# Side-chain swaps in a minibinder against an Imm33-like domain

The target was a bacterial Imm33-like domain-containing protein, possibly a single domain of it. The binding site spanned strands, loops and short helices, with hydrophobic and aromatic side chains lying among acidic ones. The starting binder had 63 residues and three helices. All structures and binding effects here were computed predictions, not laboratory measurements.

Target sequence: MKIRSNQTVCEWVGVVPSEPESGTKLGIALETLGKSPINGLRHKEENGTNGWYIWCGEEMSDESDFFAPLHIGHISEYLPEVKEYLSLPPGYRFLIDGKDYEDVWYDEELLNT

Starting binder: MKKKKTLEERFALMRQYFQENINSGATEEEEEEFLEIWKEYGPEEFKAIYRRYKRRRRRRKAQ

In silico complex, binder last:
Amino acid sequence: MKIRSNQTVCEWVGVVPSEPESGTKLGIALETLGKSPINGLRHKEENGTNGWYIWCGEEMSDESDFFAPLHIGHISEYLPEVKEYLSLPPGYRFLIDGKDYEDVWYDEELLNT
Amino acid sequence: MKKKKTLEERFALMRQYFQENINSGATEEEEEEFLEIWKEYGPEEFKAIYRRYKRRRRRRKAQ
């Protein structure tokens, strides 16, 4: 278990923050809200999106509308616990349970997809 | 016939779908309405309403 105190997530993992621009959209699986853990991953920014994809629980469905677009300004209304992770740069992933579990890592293969 | 989908393979497919459909997302007005439902009622009622919304969007795309 990693213990973080008095640091931002980016300070903790040693990266320069890449704050999503205001007004950009992310992908969120709204149907999965309420499940644990919360998964986030950041791909390259494109088409007015900030690259974030967020879902809850252990499974990703096969439905073409699994990820819904959401303006970044609304994300903390649904999932306030992800707010501090959103400045992680492309290539980063997180897995949190909103309590004590926190895992953050870089996934180079993610950016190659 | 094998079925092996890694998380990376599923994500790549779901990301492709998301990017192809990014301009057909909820309007800002619809986003506000869903947030109010989320705040007031909770997950079960929210999911029911959101499922109905998704069904309507699918009909528009299938025309």

Each trial was made from, and compared with, the best design so far. Swapped residues always belong to the binder.

## Trial 1: Y50->W

Y50, in helix 3, rested against target L30 and E31. When introduced into this binder, Y50->W had little predicted effect and was not kept. Tryptophan retained target L30 and traded E31 for A68, apparently an even exchange.

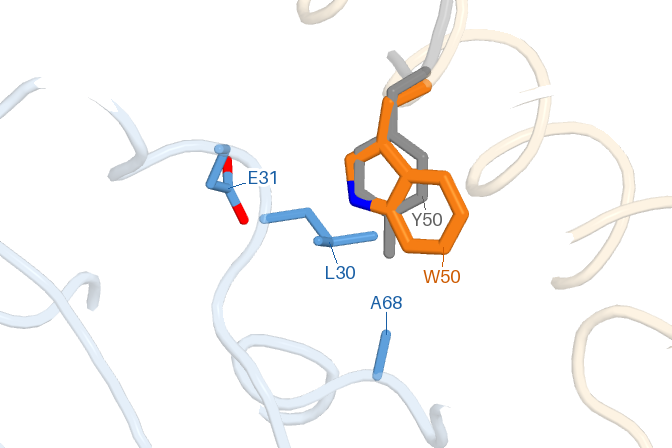
Y50->W beside target L30, E31 and A68, with the old side chain gray, the new one orange and target residues blue. Here and below, any dashes link polar atoms that lie close in one sampled model; the description keeps to bonds found in a majority of the models.

## Trial 2: F18->D

F18, in helix 1, lay against target L26, G27, T49, Y53, F67, A68 and P69. The F18->D mutant looked like a large step backward in the prediction. The binder shifted, and aspartate made only a hydrogen bond to target Y53. A small, charged group probably could not replace a ring on this largely nonpolar patch.

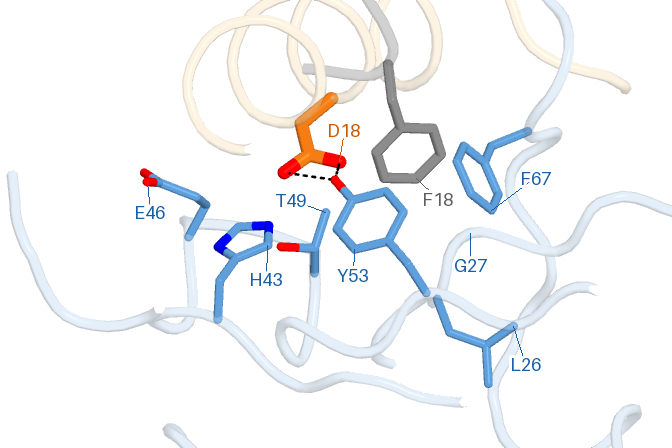
F18->D with target L26, G27, Y53 and F67.

## Trial 3: Y50->F

This swap removed the hydroxyl from the ring touching target L30 and E31. Our model estimated that Y50->F left binding about the same, and it was not kept. Both contacts persisted, suggesting that the hydroxyl was dispensable.

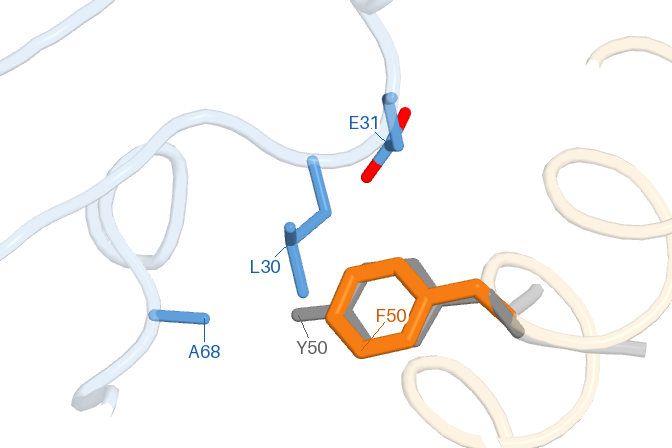
Y50->F with target L30, E31 and A68.

## Trial 4: F11->I/Q19->R/E32->A/L35->N

In helix 1, F11 contacted target L41, H43, Y53, M60, F67 and L110, while Q19 hydrogen-bonded to target E46, N47 and Y53. In helix 2, E32 grazed target H74, and L35 met target H74, E77 and Y78. With these swaps, we saw much looser predicted binding. R19 and N35 made polar contacts, but I11 reached only target W55 and M60. Lost aromatic packing was a plausible cause, though no swap was isolated.

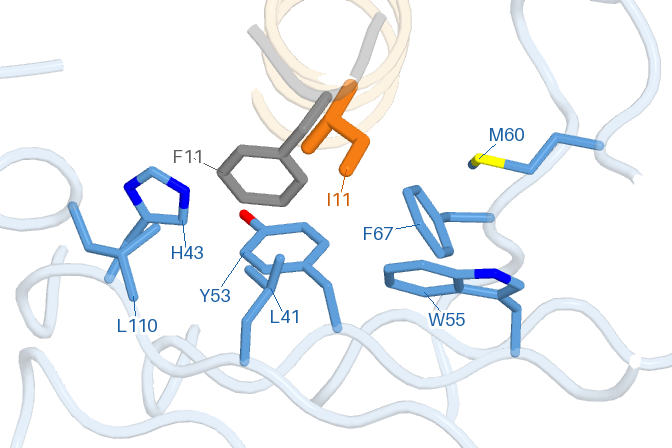
F11->I with target L41, H43, Y53, W55 and M60.

## Trial 5: M14->Q

M14, in helix 1, leaned on target M60, D62 and F67. In this binder, M14->Q improved predicted binding and was carried forward. Glutamine still touched target M60 and F67, added F66, and hydrogen-bonded to the backbone of S61 and E63. Its amide probably satisfied the loop's polar backbone in a way methionine could not.

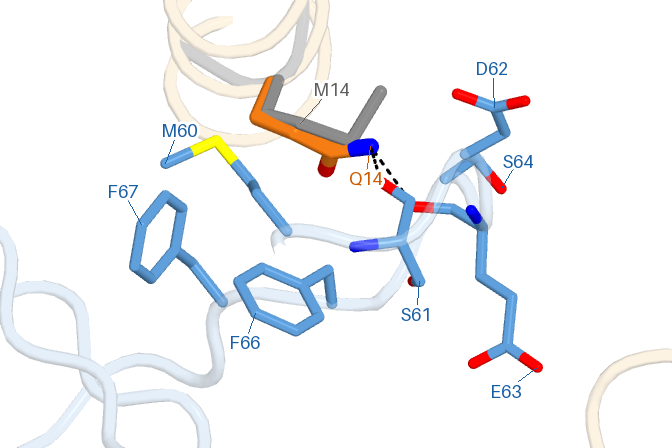
M14->Q with target M60, S61, E63, F66 and F67.

## Trial 6: R10->K/F11->W/F18->N/E31->Q

R10 bonded to the backbone of target M60, F11 and F18 flanked target Y53, and binder E31 engaged target L70 and H71. The mutant looked like a major setback in the model. K10 had no stable partner, and Q31 kept only part of its hydrogen bonding. W11 retained just target H43 and L110, and N18 just Y53, so both aromatic patches were probably poorly filled.

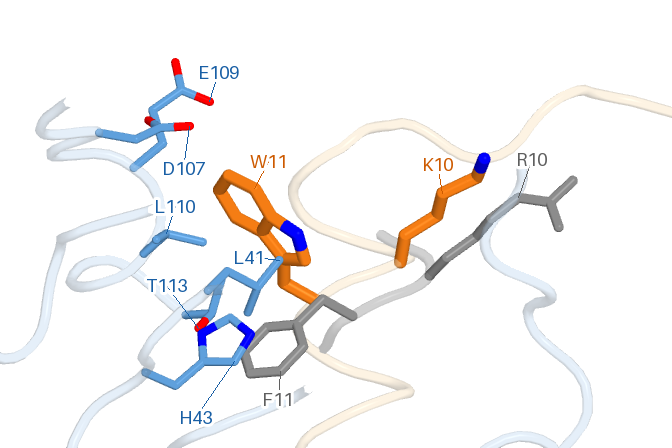
F11->W/R10->K with target L41, H43 and L110, the old binder overlaid on the new pose.

## Trial 7: R15->H/F18->V/Y50->R/R58->H

R15 and R58 formed salt bridges with target E46 and E63/D65, respectively. F18 covered its broad patch, and Y50 touched target L30. Our model estimated that the swaps diminished binding. R50 still reached target L30, but neither histidine kept a salt bridge, and V18 touched only target Y53 and F67. Reduced charge pairing and packing may both have contributed.

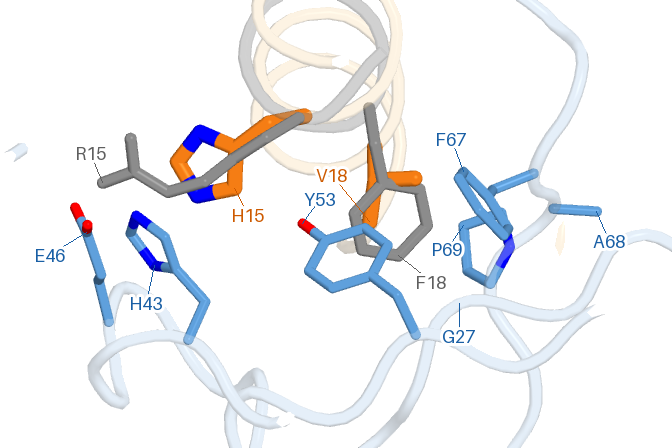
F18->V/R15->H with target H43, E46, Y53 and F67.

## Trial 8: Y50->W

In the design carrying Q14, Y50 touched only target L30. With tryptophan introduced, predicted binding held steady, and the swap was not kept. W50 added target E31 and A68, so a wider contact did not necessarily bring a benefit.

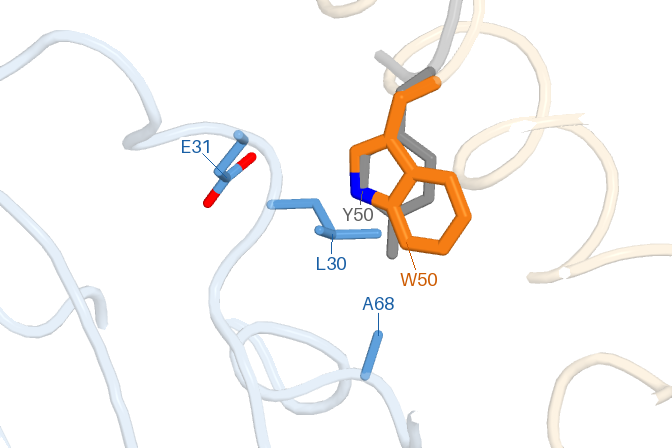
Y50->W with target L30, E31 and A68.

## Trial 9: F18->V/K54->Y/R58->K

F18 sat against target Y53 and its neighbors. In helix 3, K54 paired with target E31, E63 and D65, and R58 with the latter two. Together, the swaps impaired predicted binding. V18 no longer reached target L26 or T49, and neither Y54 nor K58 held a steady contact. The smaller side chain and the lost salt bridges were both plausible causes.

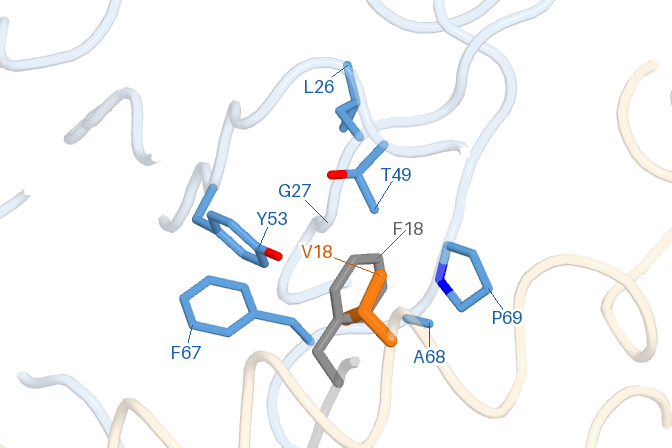
F18->V with target L26, G27, Y53, F67 and P69.

## Trial 10: R10->I/Y17->H/F18->P/F46->G

R10 and Y17 touched the target loop at M60 and S64, F18 occupied its patch, and F46 met target L30 and Y78. The mutant looked far worse in the prediction. It could not be placed reliably on the target, so its contacts were unknown. Proline and glycine removed two rings and may also have destabilized their helices.

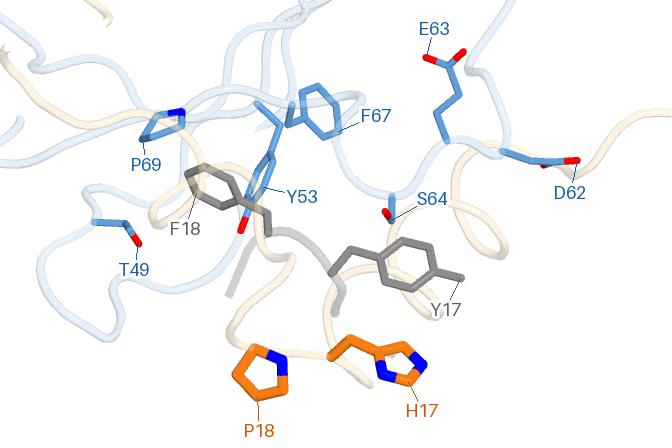
F18->P/Y17->H with target Y53, S64 and F67, the variant overlaid on the earlier design's pose.

## Trial 11: L7->F/T27->S/W38->L/Y50->W

L7, in helix 1, touched target W55 and R93, while loop residue T27 had no stable partner. W38 lay on target L33 and Y78, and Y50 on target L30. Our model estimated that the set boosted binding, and all four swaps were carried forward. F7 additionally reached target L41 and M60, L38 kept both packing partners, and W50 added target E31 and A68. Fuller hydrophobic packing at position 7 was a possible explanation, but only Y50->W had been tested alone, with little effect.

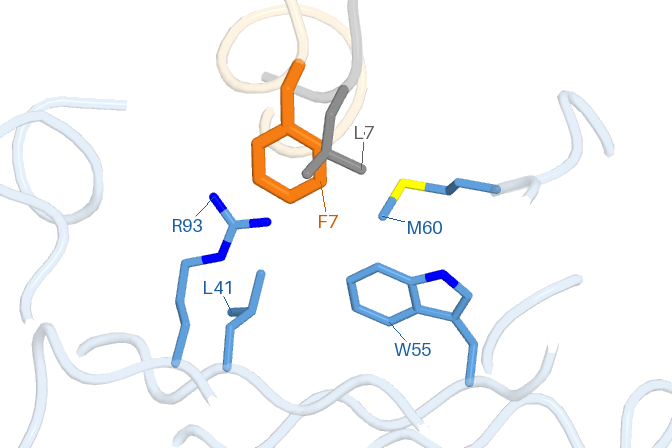
L7->F with target L41, W55, M60 and R93.

## Trial 12: E8->K/R10->L/R51->L

E8 touched target T113, while R10 and R51 only brushed target M60 and E31, respectively. With these swaps, we saw tighter predicted binding, and all three were carried forward. K8 formed a salt bridge with target E109, L10 settled against target M60 and D62, and L51 against target E31. Better charge matching and closer packing may both have helped.

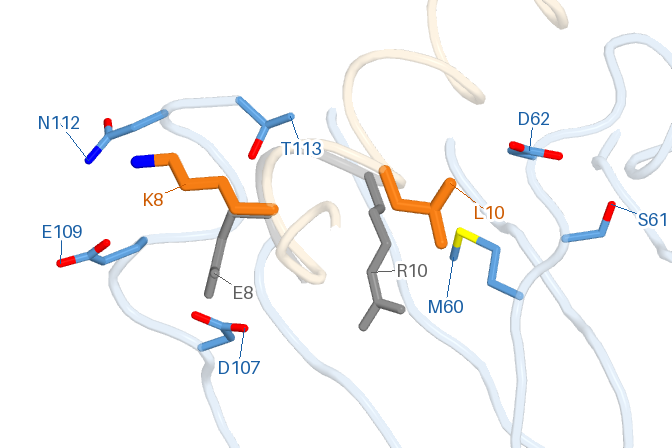
R10->L/E8->K with target M60, D62, E109 and T113.

## Trial 13: Y17->N/E44->K/K54->Y/R58->K

Y17 lay on target E63 and S64, and E44 had no steady contact. K54 paired with target E31 and D65, and R58 with target E63 and D65. In this binder, the swaps severely impaired predicted binding. N17 kept only target S64. Y54 found new packing and K58 bonded to target S64, but neither formed a salt bridge, which may have mattered beside this acidic loop.

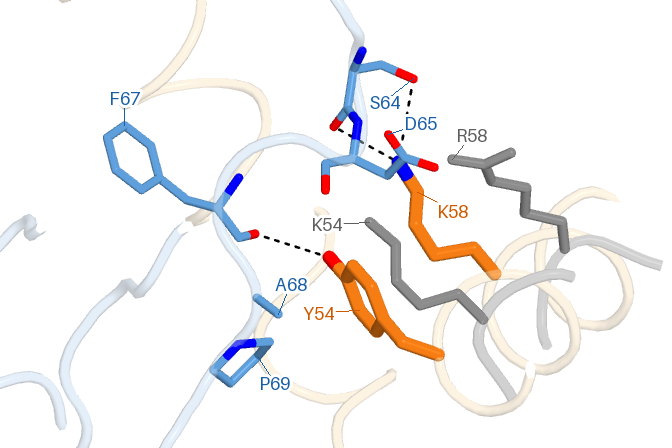
K54->Y/R58->K with target S64, D65, F67 and P69, the old binder overlaid on the new pose.

## Trial 14: N21->M

N21, in helix 1, hydrogen-bonded to the backbone of target S64. The N21->M mutant looked like a large step backward in the model. Methionine touched target P69 instead, and binder I22 lost its backbone bond to target K25. The new packing probably could not compensate for the missing hydrogen bonds.

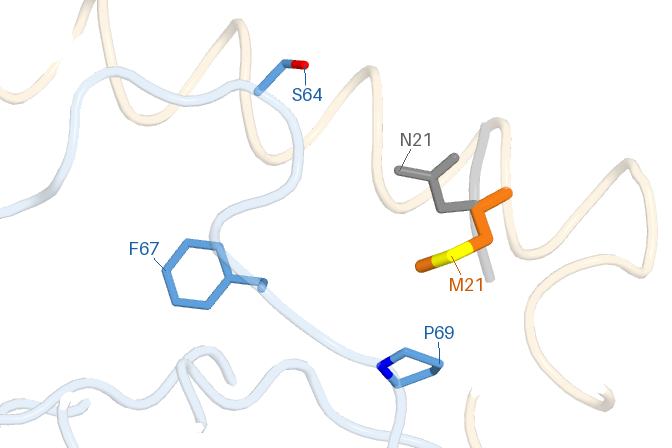
N21->M with target S64, F67 and P69.

## Trial 15: K8->R/F11->Y/E31->P/F34->R

K8 paired with target E109, and F11 filled its patch. In helix 2, E31 hydrogen-bonded to target H71, H74 and Y78, while F34 grazed target Y78. Our model estimated that the swaps sharply diminished binding. R8 and Y11 preserved their contacts, and R34 reached target L30 and P69, but P31 lost the hydrogen bonds. Disruption of helix 2 was a plausible, unisolated cause.

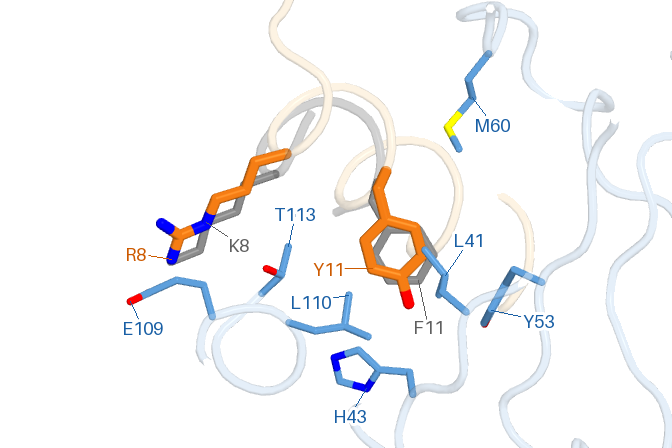
F11->Y/K8->R with target L41, H43, Y53 and E109.

## Trial 16: F7->D/F18->I/E31->Y/F46->R

F7, F18 and F46 covered patches around target W55, Y53 and L30, respectively, and binder E31 bonded to target H71 and H74. With these swaps, predicted binding became much looser. D7 lost steady contact, I18 lost target L26 and G27, Y31 touched only target P69, and R46 only target Y78. Charges on hydrophobic patches and lost hydrogen bonds probably shared the cost.

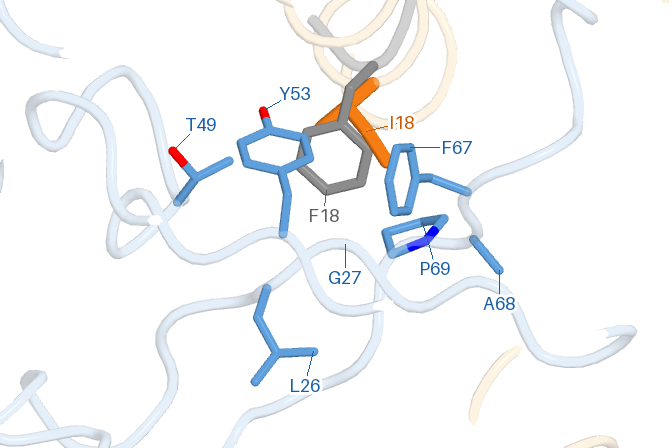
F18->I with target L26, G27, Y53, F67 and P69.

## Trial 17: K3->S

K3, near the N terminus, made no lasting target contact. When introduced, K3->S had little predicted effect and was not kept. Serine also found no partner, consistent with a position outside the interface.

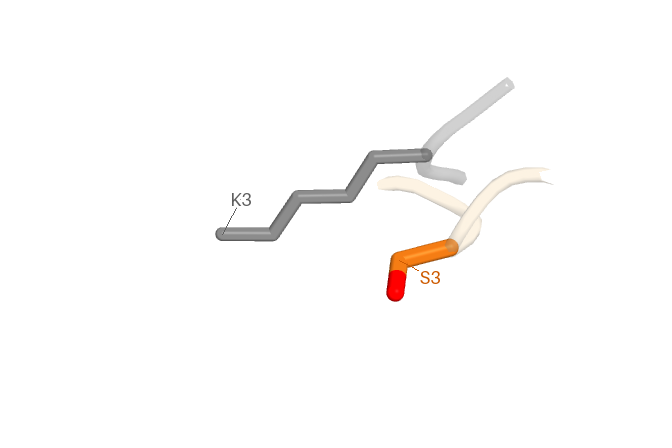
K3->S, with no target residue close enough to be drawn.

## Trial 18: Q14->Y/N21->S/K39->H

Q14 bonded to the backbone of target S61 and E63, and N21 to that of target S64. K39 formed a salt bridge with target E77. The mutant looked like a substantial setback in the prediction. Y14 kept only the bond to target S61, S21 lost contact, and H39 hydrogen-bonded to target E77 without a salt bridge. A weaker hold on the loop backbone may have contributed.

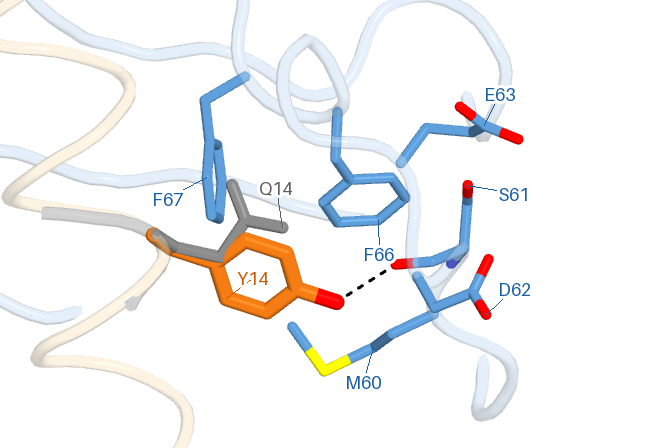
Q14->Y with target M60, S61, E63 and F67.

## Trial 19: F34->V

F34 made only glancing contact with target Y78. Our model estimated that F34->V greatly diminished binding. Valine grazed target L30 and Y78, and binder F46 lost its contact with target Y78. Direct contacts explained little here; the ring may have supported the binder's own core.

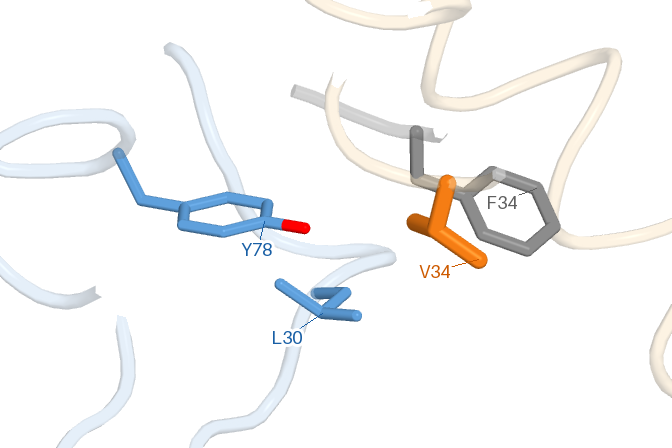
F34->V with target L30 and Y78.

## Final design

The best design came from trial 12 and carried L7->F/E8->K/R10->L/M14->Q/T27->S/W38->L/Y50->W/R51->L. It had a confidently modelled interface and was predicted to bind far better than the start.

Final binder: MKKKKTFKELFALQRQYFQENINSGASEEEEEEFLEILKEYGPEEFKAIWLRYKRRRRRRKAQ

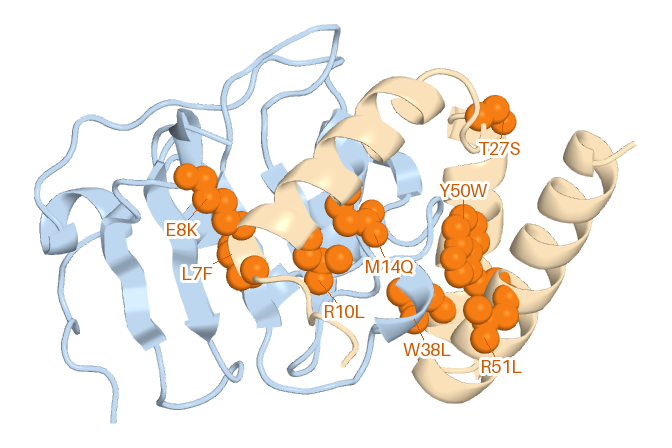
The final complex, with the target pale blue, the binder pale orange and side chains that differ from the start as orange spheres.

## What the target wants from a binder

The predictions favored phenylalanines along helix 1: F7 near target W55, F11 among target L41, H43 and Y53, and F18 between target L26, Y53 and F67. They also favored amides at binder positions 14 and 21, bonding to the backbone of target S61, E63 and S64, and retention of F34 despite its minimal contact. Single swaps supported positions 14, 18, 21 and 34.

Combined swaps gave less direct support for binder E31 against target H71 and H74, and for hydrophobic F46 near target L30 and Y78. The same held for basic residues facing target acids: K8 at E109, R15 at E46, and K54 and R58 at D65. Binder position 50 accepted tyrosine, phenylalanine or tryptophan, and position 3 tolerated serine.

The predictions argued against shrinking the key rings, placing charges on hydrophobic patches, giving up backbone hydrogen bonds or salt bridges, and putting proline or glycine within the binding helices.